The target is sialate:O-sulfotransferase 2-like from Mytilus, possibly a single domain of it.

Target sequence: MKNLIVLALCLVSVVYSNPYRNSGLYRGYVGCFVDDRNHLMLSHRKRVLHRNSLQKCKHHCRGFRYLGLQAGRWCLCGNRYYSRAYPQASELECKYRCPGEPNRMCGGAWRNSIYKV

Starting minibinder sequence: MEYMSYEELEKKLEEVKQRIKNLDKNDPNFEKEDEEILNELMDLAQYAKERGIDFEELIDEAFMEYMEAAEKDEQ

The predicted pose of the binder on its target:
């Protein structure tokens, strides 16, 4: 049997970096970003949402340019996500599912899954 | 966060797990407690990661417990 384990790991990475992320499930997706507890990347509004999902967080963040999904239940809103102070992280670090939308990742511990609103 | 040994980290995680077990949607302080538990789990995860402490499985288990408790539709 060919050693497809390495290829499978590479294919998983390619899938998460797929240029089609701006369509369907990932429409408006920007990426997974490191956050800072002392200076939140998206700090204009934040709310722990019951059964968090992209659509609930989009609704919560109407009027802002970006939303962030963090640690499953956190919805954050803001107008800038600039990565100089908040580097992009591996998609594997945005590992907690959205409780209201189990096929979507809702960030991780101090990791934002960023979407355009 | 201040410096913590592995044992202090475990103790803090067990304290958070107890708060998770006591989480009560009928408590007038529920929203505050919910957010505090979430923030504490996130801080413990970040601290362990920054210090190279192998704590990820324990943290992920606690997150699953928290999600079950906080997302449970109350009956």
């Amino acid at each position: 049997m060919k050693n497809l384990i390495v290829l499978a790991l590479c294919l998983v990475s390619v899938v998460y970096s797929n240029p089609y992320r701006n369509s369907g499930l990932y429409r408006g997706y920007v990426g997974c970003f490191v956050d800072d507890r002392n200076h939140l990347m998206l700090s204009h509004r934040k709310r722990v949402l019951h059964r968090n999902s992209l659509q609930k967080c989009k609704h919560h963040c109407r009027g802002f340019r970006y939303l962030g999904l963090q640690a499953g239940r956190w919805c954050l809103c803001g107008n800038r996500y600039y990565s100089r102070a908040y580097p992009q992280a591996s998609e594997l670090e945005c590992k907690y599912r959205c409780p209201g939308e189990p096929n979507r990742m809702c960030g991780g511990a101090w990791r934002n899954s960023i979407y355009k609103v | 966060m201040e410096y913590m040994s592995y044992e202090e980290l475990e103790k803090k995680l067990e304290e958070v797990k107890q708060r998770i077990k006591n989480l009560d949607k009928n408590d007038p302080n529920f929203e505050k407690e919910d957010e505090e538990i979430l923030n504490e789990l996130m801080d413990l995860a970040q601290y362990a990661k920054e210090r190279g402490i192998d704590f990820e499985e324990l943290i992920d288990e606690a997150f699953m417990e928290y999600m079950e408790a906080a997302e449970k539709d109350e009956q």

Every structure here, and every gain, loss or lack of change in binding, is a computational estimate rather than a measurement.

## Step 1: L38Y

Leu38, in the binder's second helix, rests against target Trp74. Probably, L38Y leaves the binder holding the target far less tightly. The tyrosine touches target Ala71 as well as Trp74, but binder Asp43 loses its hydrogen bond to target Trp110, and binder Met67 leaves target Pro99. A rigid ring may be too bulky to fit without disturbing the rest of the interface. The starting design remains the parent.

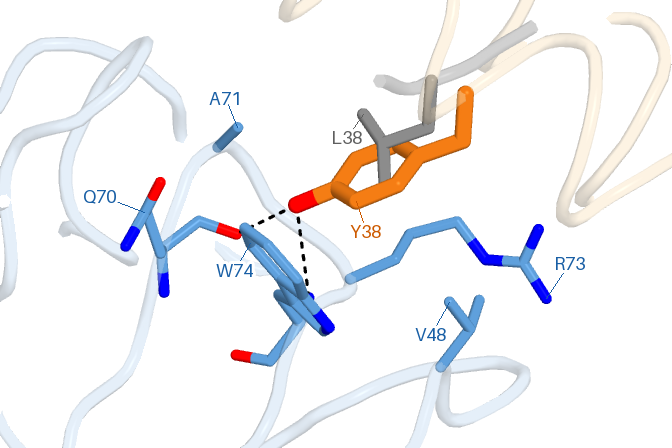
L38Y near target Val48, Ala71 and Trp74, with the old side chain in gray, the new one in orange and target residues in blue. Throughout, dashed lines are the polar contacts of just the one model drawn; the discussion ignores those that don't recur across predictions.

## Step 2: D60L and A70F

In the third helix, Asp60 forms a salt bridge with target Lys95 and a hydrogen bond with Tyr96, while binder Ala70 lies against target Arg73. If the binder takes on D60L and A70F, its engagement will likely be severely impaired. The variant cannot be placed reliably on the target. Lost polar bonds or added bulk could be responsible, and neither mutation is kept.

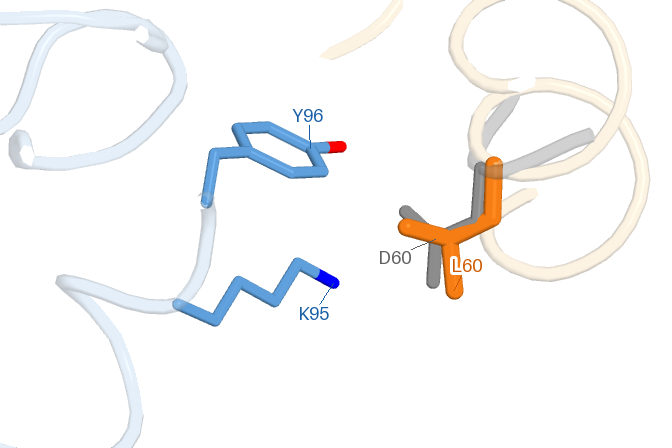
D60L beside target Lys95 and Tyr96, with the variant overlaid on the parent's pose.

## Step 3: K25Q and E71Q

Binder loop residue Lys25 grazes target His50. Glu71, in the third helix, forms a salt bridge with target Arg73, hydrogen-bonds to His50 and the Arg51 backbone, and leans on His50, Arg73 and Pro99. Applied to the parent, K25Q with E71Q is predicted to strongly disfavor binding.

Gln25 finds no lasting partner, Gln71 retains only its packing against target His50, and binder Met67 leaves target Pro99. The missing negative charge is a plausible cause, though the mutations are not separated. Both are dropped.

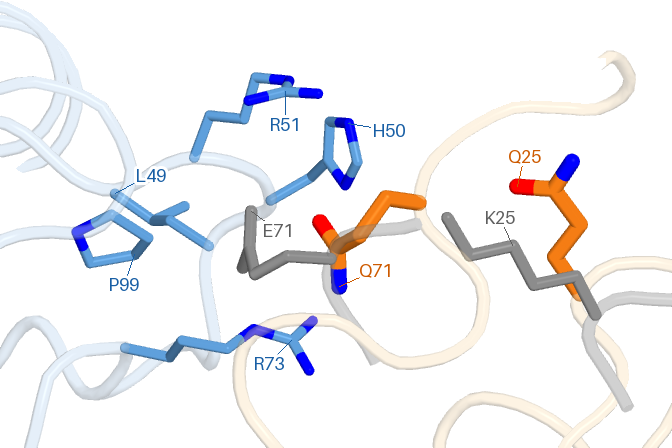
E71Q and K25Q, shown with target His50, Arg51, Arg73 and Pro99.

## Step 4: E35S and Q46S

In the second helix, Glu35 forms a salt bridge with target Lys46, and binder Gln46 sits against target Trp110. Probably, E35S and Q46S leave the binder attached about as tightly as before. Ser35 has no stable contact and Ser46 only brushes the tryptophan, suggesting that neither original interaction contributes much. The parent is unchanged.

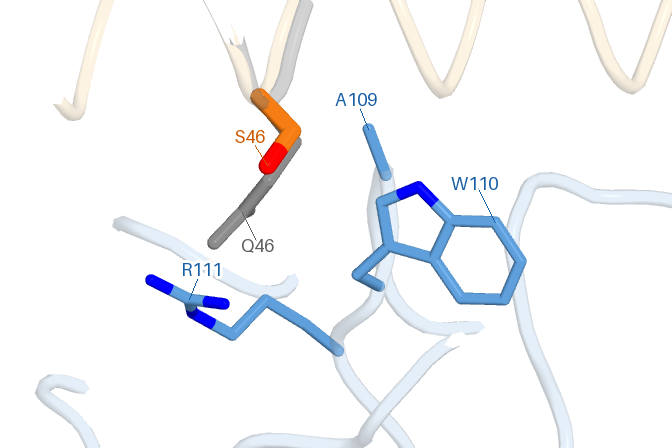
Q46S near target Ala109, Trp110 and Arg111.

## Step 5: L38M

This mutation replaces Leu38, the binder residue resting on target Trp74. With L38M, the binder's engagement will likely be enhanced. Methionine keeps that contact and also reaches target Val48 and Ala71. Its long, flexible chain can presumably follow this nonpolar patch in a way that the tyrosine ring cannot. The variant becomes the parent.

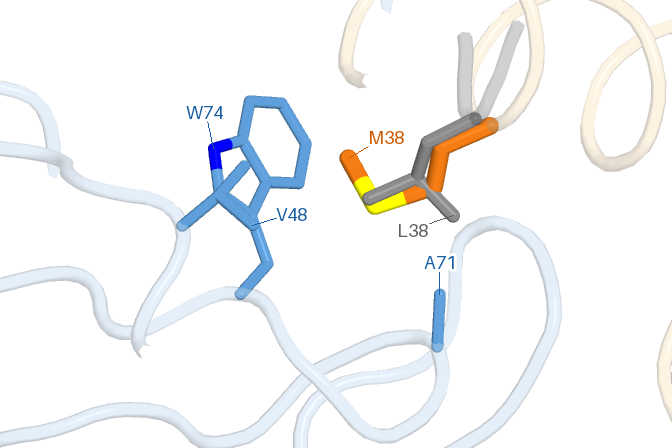
L38M with target Val48, Ala71 and Trp74.

## Step 6: D43T

Asp43, in the second helix, lies against target Arg37, forms a salt bridge with it and hydrogen-bonds to Trp110. Applied to the parent, D43T is expected to disfavor binding. Threonine only skims the arginine and makes neither bond, which suggests that the carboxylate matters. Binder Phe63 gains contact with target Ala109, but the binder's Glu35 and Ala70 lose target Lys46 and Arg73, respectively. Asp43 stays.

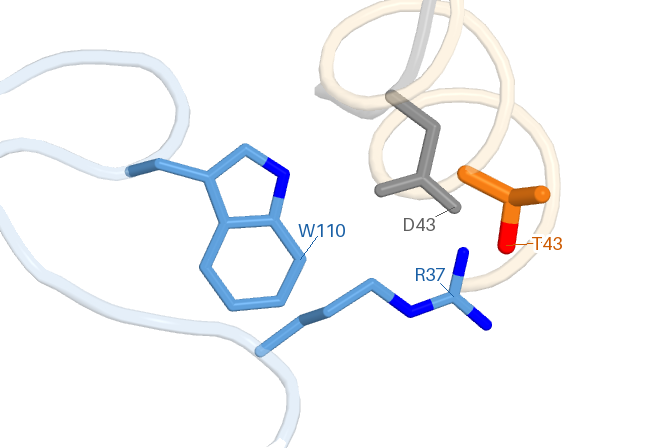
D43T beside target Arg37 and Trp110.

## Step 7: A70F

Binder Ala70, which sits against target Arg73, now changes on its own. Probably, A70F leaves the binder gripping the target far less tightly. No dependable bound arrangement emerges, perhaps because the ring crowds an arginine already surrounded by binder side chains. This mutation could account for step 2 by itself, so the effect of D60L remains unknown. Ala70 is retained.

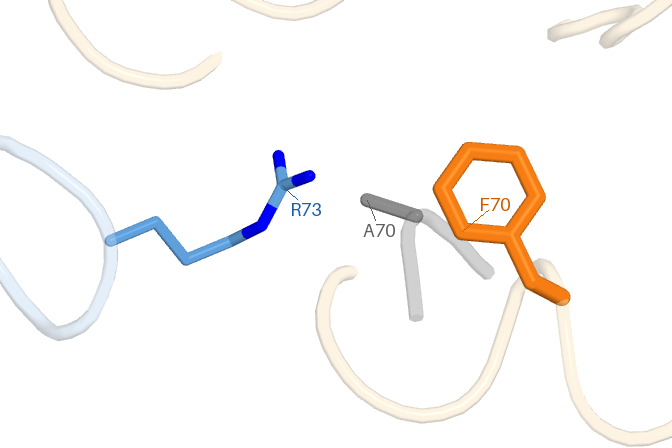
A70F beside target Arg73, with the variant overlaid on the parent's pose.

## Step 8: N39D

Asn39, in the second helix, makes glancing contact with target Arg37, Trp74 and Trp110. If the binder takes on N39D, its engagement will likely be impaired. Aspartate stays marginally in touch with Arg37 and Trp74 but forms no salt bridge. Binder Glu35 trades target Lys46 for Trp74, and binder Met38 loses target Ala71. An unpaired charge is probably costly beside the tryptophans, and the mutation is discarded.

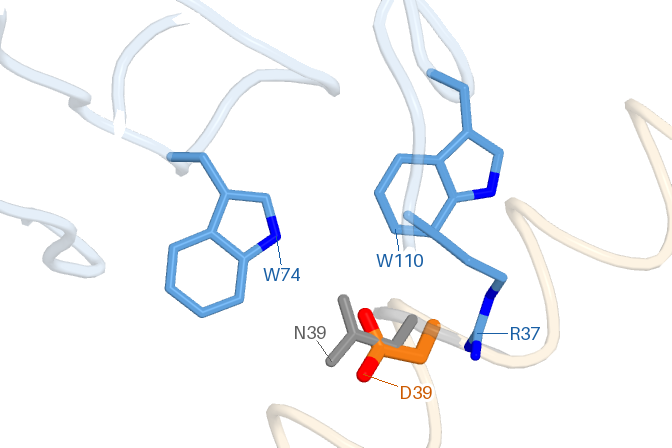
N39D with target Arg37, Trp74 and Trp110.

## Step 9: Q46N

In the current parent, Gln46 rests on target Trp110 and hydrogen-bonds to Arg111. Applied here, Q46N is predicted to be roughly binding-neutral. The shorter amide keeps the tryptophan contact without the hydrogen bond, so that bond appears dispensable, consistent with step 4. The parent keeps Gln46.

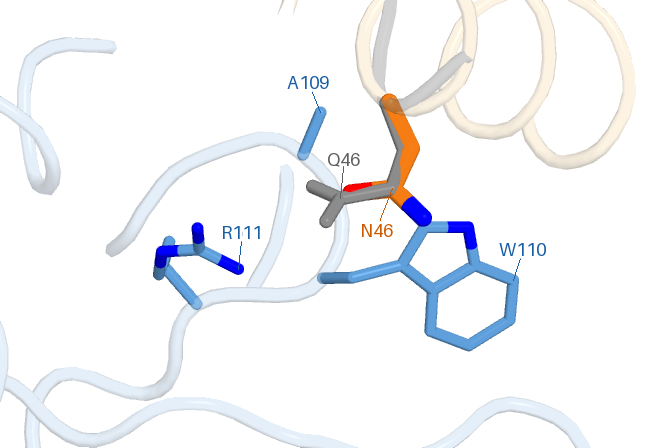
Q46N near target Ala109, Trp110 and Arg111.

## Step 10: E56N

Glu56, in the third helix, forms a salt bridge with target Lys95. Probably, E56N leaves the binder holding on much less tightly. The binder shifts, bringing Asn56 against target Arg37. Its Asp34, Met38 and Met42 pick up target Val48, Lys46 and Leu40, respectively, while its Glu35, Met38 and Met42 lose target Lys46, Ala71 and Gln70. The original salt bridge seems to help fix the binder's orientation. Glu56 stays.

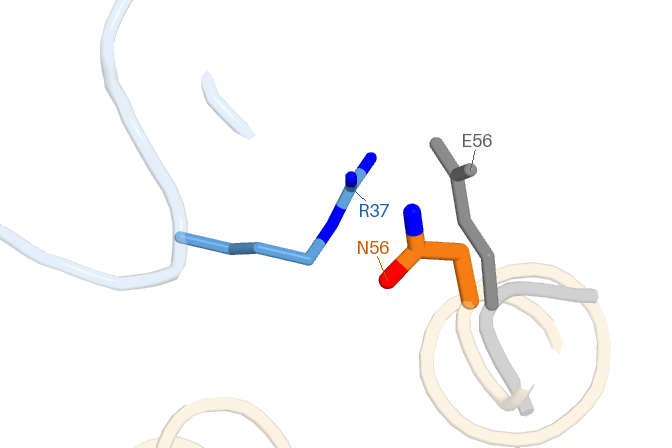
E56N and target Arg37, with the parent binder overlaid on the new pose.

## Step 11: E71A

Binder Glu71 ties together target His50, Arg51, Arg73 and Pro99 through charge, hydrogen bonds and packing. If the binder takes on E71A, its engagement will likely be greatly impaired. The variant's position on the target becomes uncertain. Alanine offers neither reach nor charge, and together with step 3 this suggests that the site needs an acid that an amide cannot replace. The parent stands.

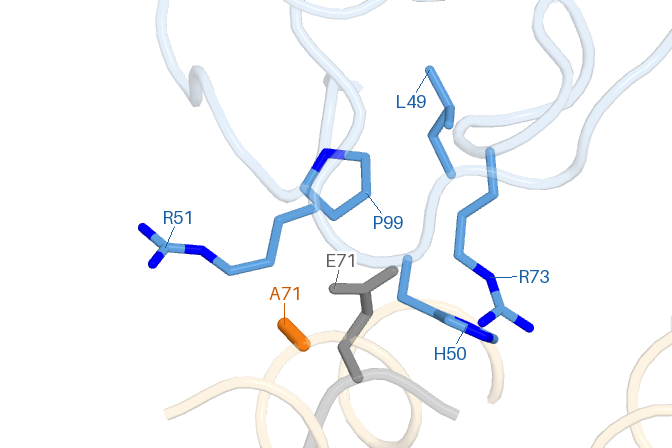
E71A with target His50, Arg51, Arg73 and Pro99.

## Step 12: E56R

This mutation reverses the charge of binder Glu56, the partner of target Lys95. Applied to the parent, E56R is computed to disfavor binding heavily. The pose moves, Arg56 merely grazes target Leu92, and binder Asp60 also loses its salt bridge to Lys95. Repulsion may contribute, but neutral asparagine also fares badly, so losing the acid is the likelier shared cause. The mutation is dropped.

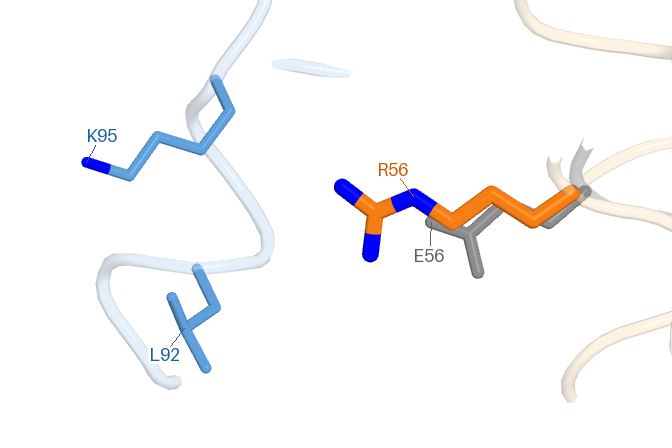
E56R near target Leu92 and Lys95.

## Step 13: M38V

Binder Met38 spans target Val48, Ala71 and Trp74. Probably, M38V leaves the binder far more loosely attached. The complex has no well-defined arrangement. Valine is nonpolar but short, and its branching near the backbone suits helices poorly. Taken with leucine and tyrosine, it suggests that this position needs both reach and flexibility. Met38 remains.

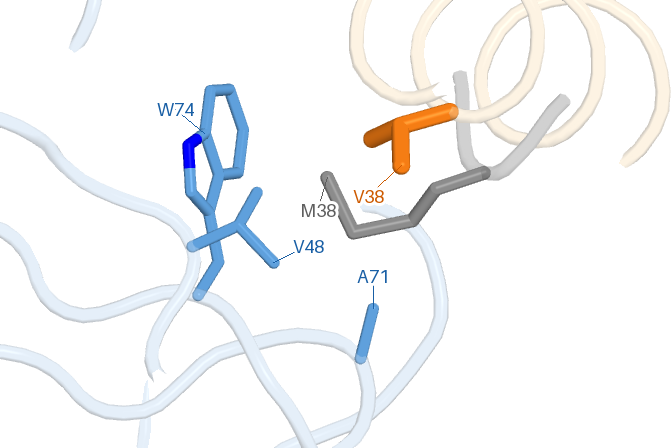
M38V with target Val48, Ala71 and Trp74, the variant overlaid on the parent's pose.

## Step 14: M42P

Met42, in the second helix, nestles among target Gln70, Ala71, Trp74, Ala109 and Trp110. With M42P, the binder's engagement will likely be severely impaired. No trustworthy docking is found. Proline removes a long nonpolar side chain and tends to kink helices, so damage to either the packing or the fold could explain the result. Met42 is kept.

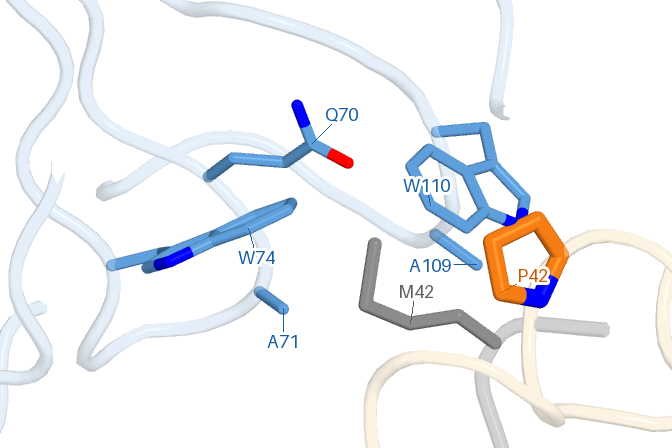
M42P among target Gln70, Ala71, Trp74, Ala109 and Trp110, with the variant overlaid on the parent's pose.

## Step 15: N22K and N39L

Asn22, in the first helix, has no persistent contact with the target, and binder Asn39 only brushes target Arg37, Trp74 and Trp110. Applied to the parent, N22K with N39L is predicted to favor binding.

Leu39 settles against those same residues, while Lys22 remains unengaged. Binder Glu35 loses its salt bridge to target Lys46, and binder Met67 leaves target Pro99. Nonpolar packing against the tryptophans is a plausible explanation and fits the result with aspartate, but neither mutation is tested alone. Both enter the new parent.

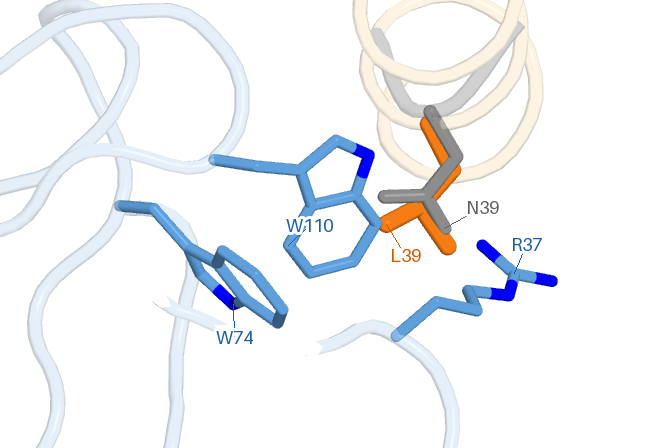
N39L with target Arg37, Trp74 and Trp110.

## Step 16: A45W and Q46D

In the second helix, Ala45 lightly touches target Ala109, and binder Gln46 rests on target Trp110. Probably, A45W and Q46D leave the binder holding the target far less tightly. The new side chains lie against the same partners. Binder Met42 gains a backbone hydrogen bond to target Trp110, while binder Asp43 loses its hydrogen bond to that residue. These contacts do not explain so large a drop, and bulk cannot be separated from charge. Neither mutation is kept.

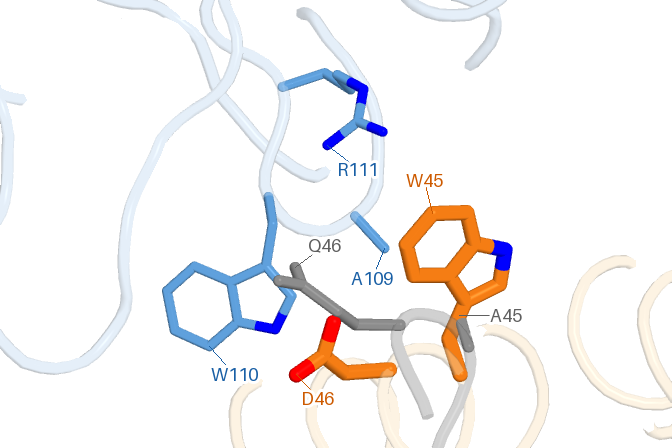
A45W and Q46D near target Ala109, Trp110 and Arg111.

## The resulting design

The best design carries N22K, L38M and N39L. It is predicted to bind far better than the starting design, with a confidently modelled interface.

Final sequence: MEYMSYEELEKKLEEVKQRIKKLDKNDPNFEKEDEEIMLELMDLAQYAKERGIDFEELIDEAFMEYMEAAEKDEQ

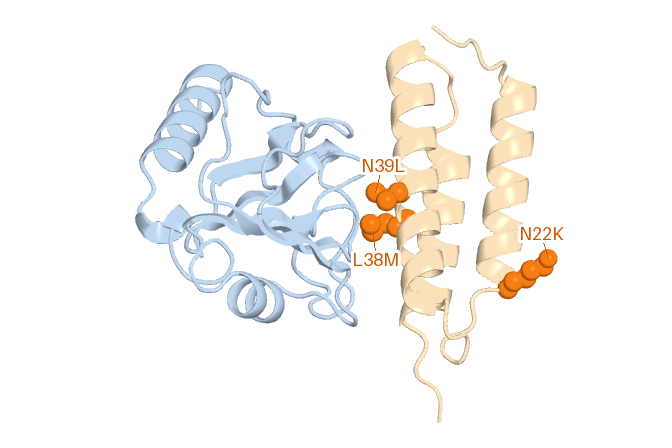
The final complex, with the target in pale blue, the binder in pale orange and side chains that differ from the start as orange spheres.

## What this target wants

The predictions favor a nonpolar center on the binder's second helix. Flexible Met38 covers target Val48, Ala71 and Trp74, while the binder's Leu39 and Met42 fit against target Trp74 and Trp110. Leu39 is supported only in combination with Lys22, and Met42 is compared only with proline.

Around this center, they favor acids facing the target's basic residues: binder Asp43 with target Arg37, binder Glu56 with target Lys95, and binder Glu71 with target Arg73 and nearby His50. The binder's Asp34 and Asp60 also form salt bridges, and its Phe63, Tyr66 and Met67 add packing, but their individual contributions are untested. Binder positions 35 and 46 appear to tolerate smaller neutral, polar residues.

The predictions argue against removing the acids at binder positions 43, 56 and 71, and against tyrosine or valine at 38, aspartate at 39, proline at 42, and Trp45 combined with Asp46. Position 70 is best kept small, leaving room for target Arg73.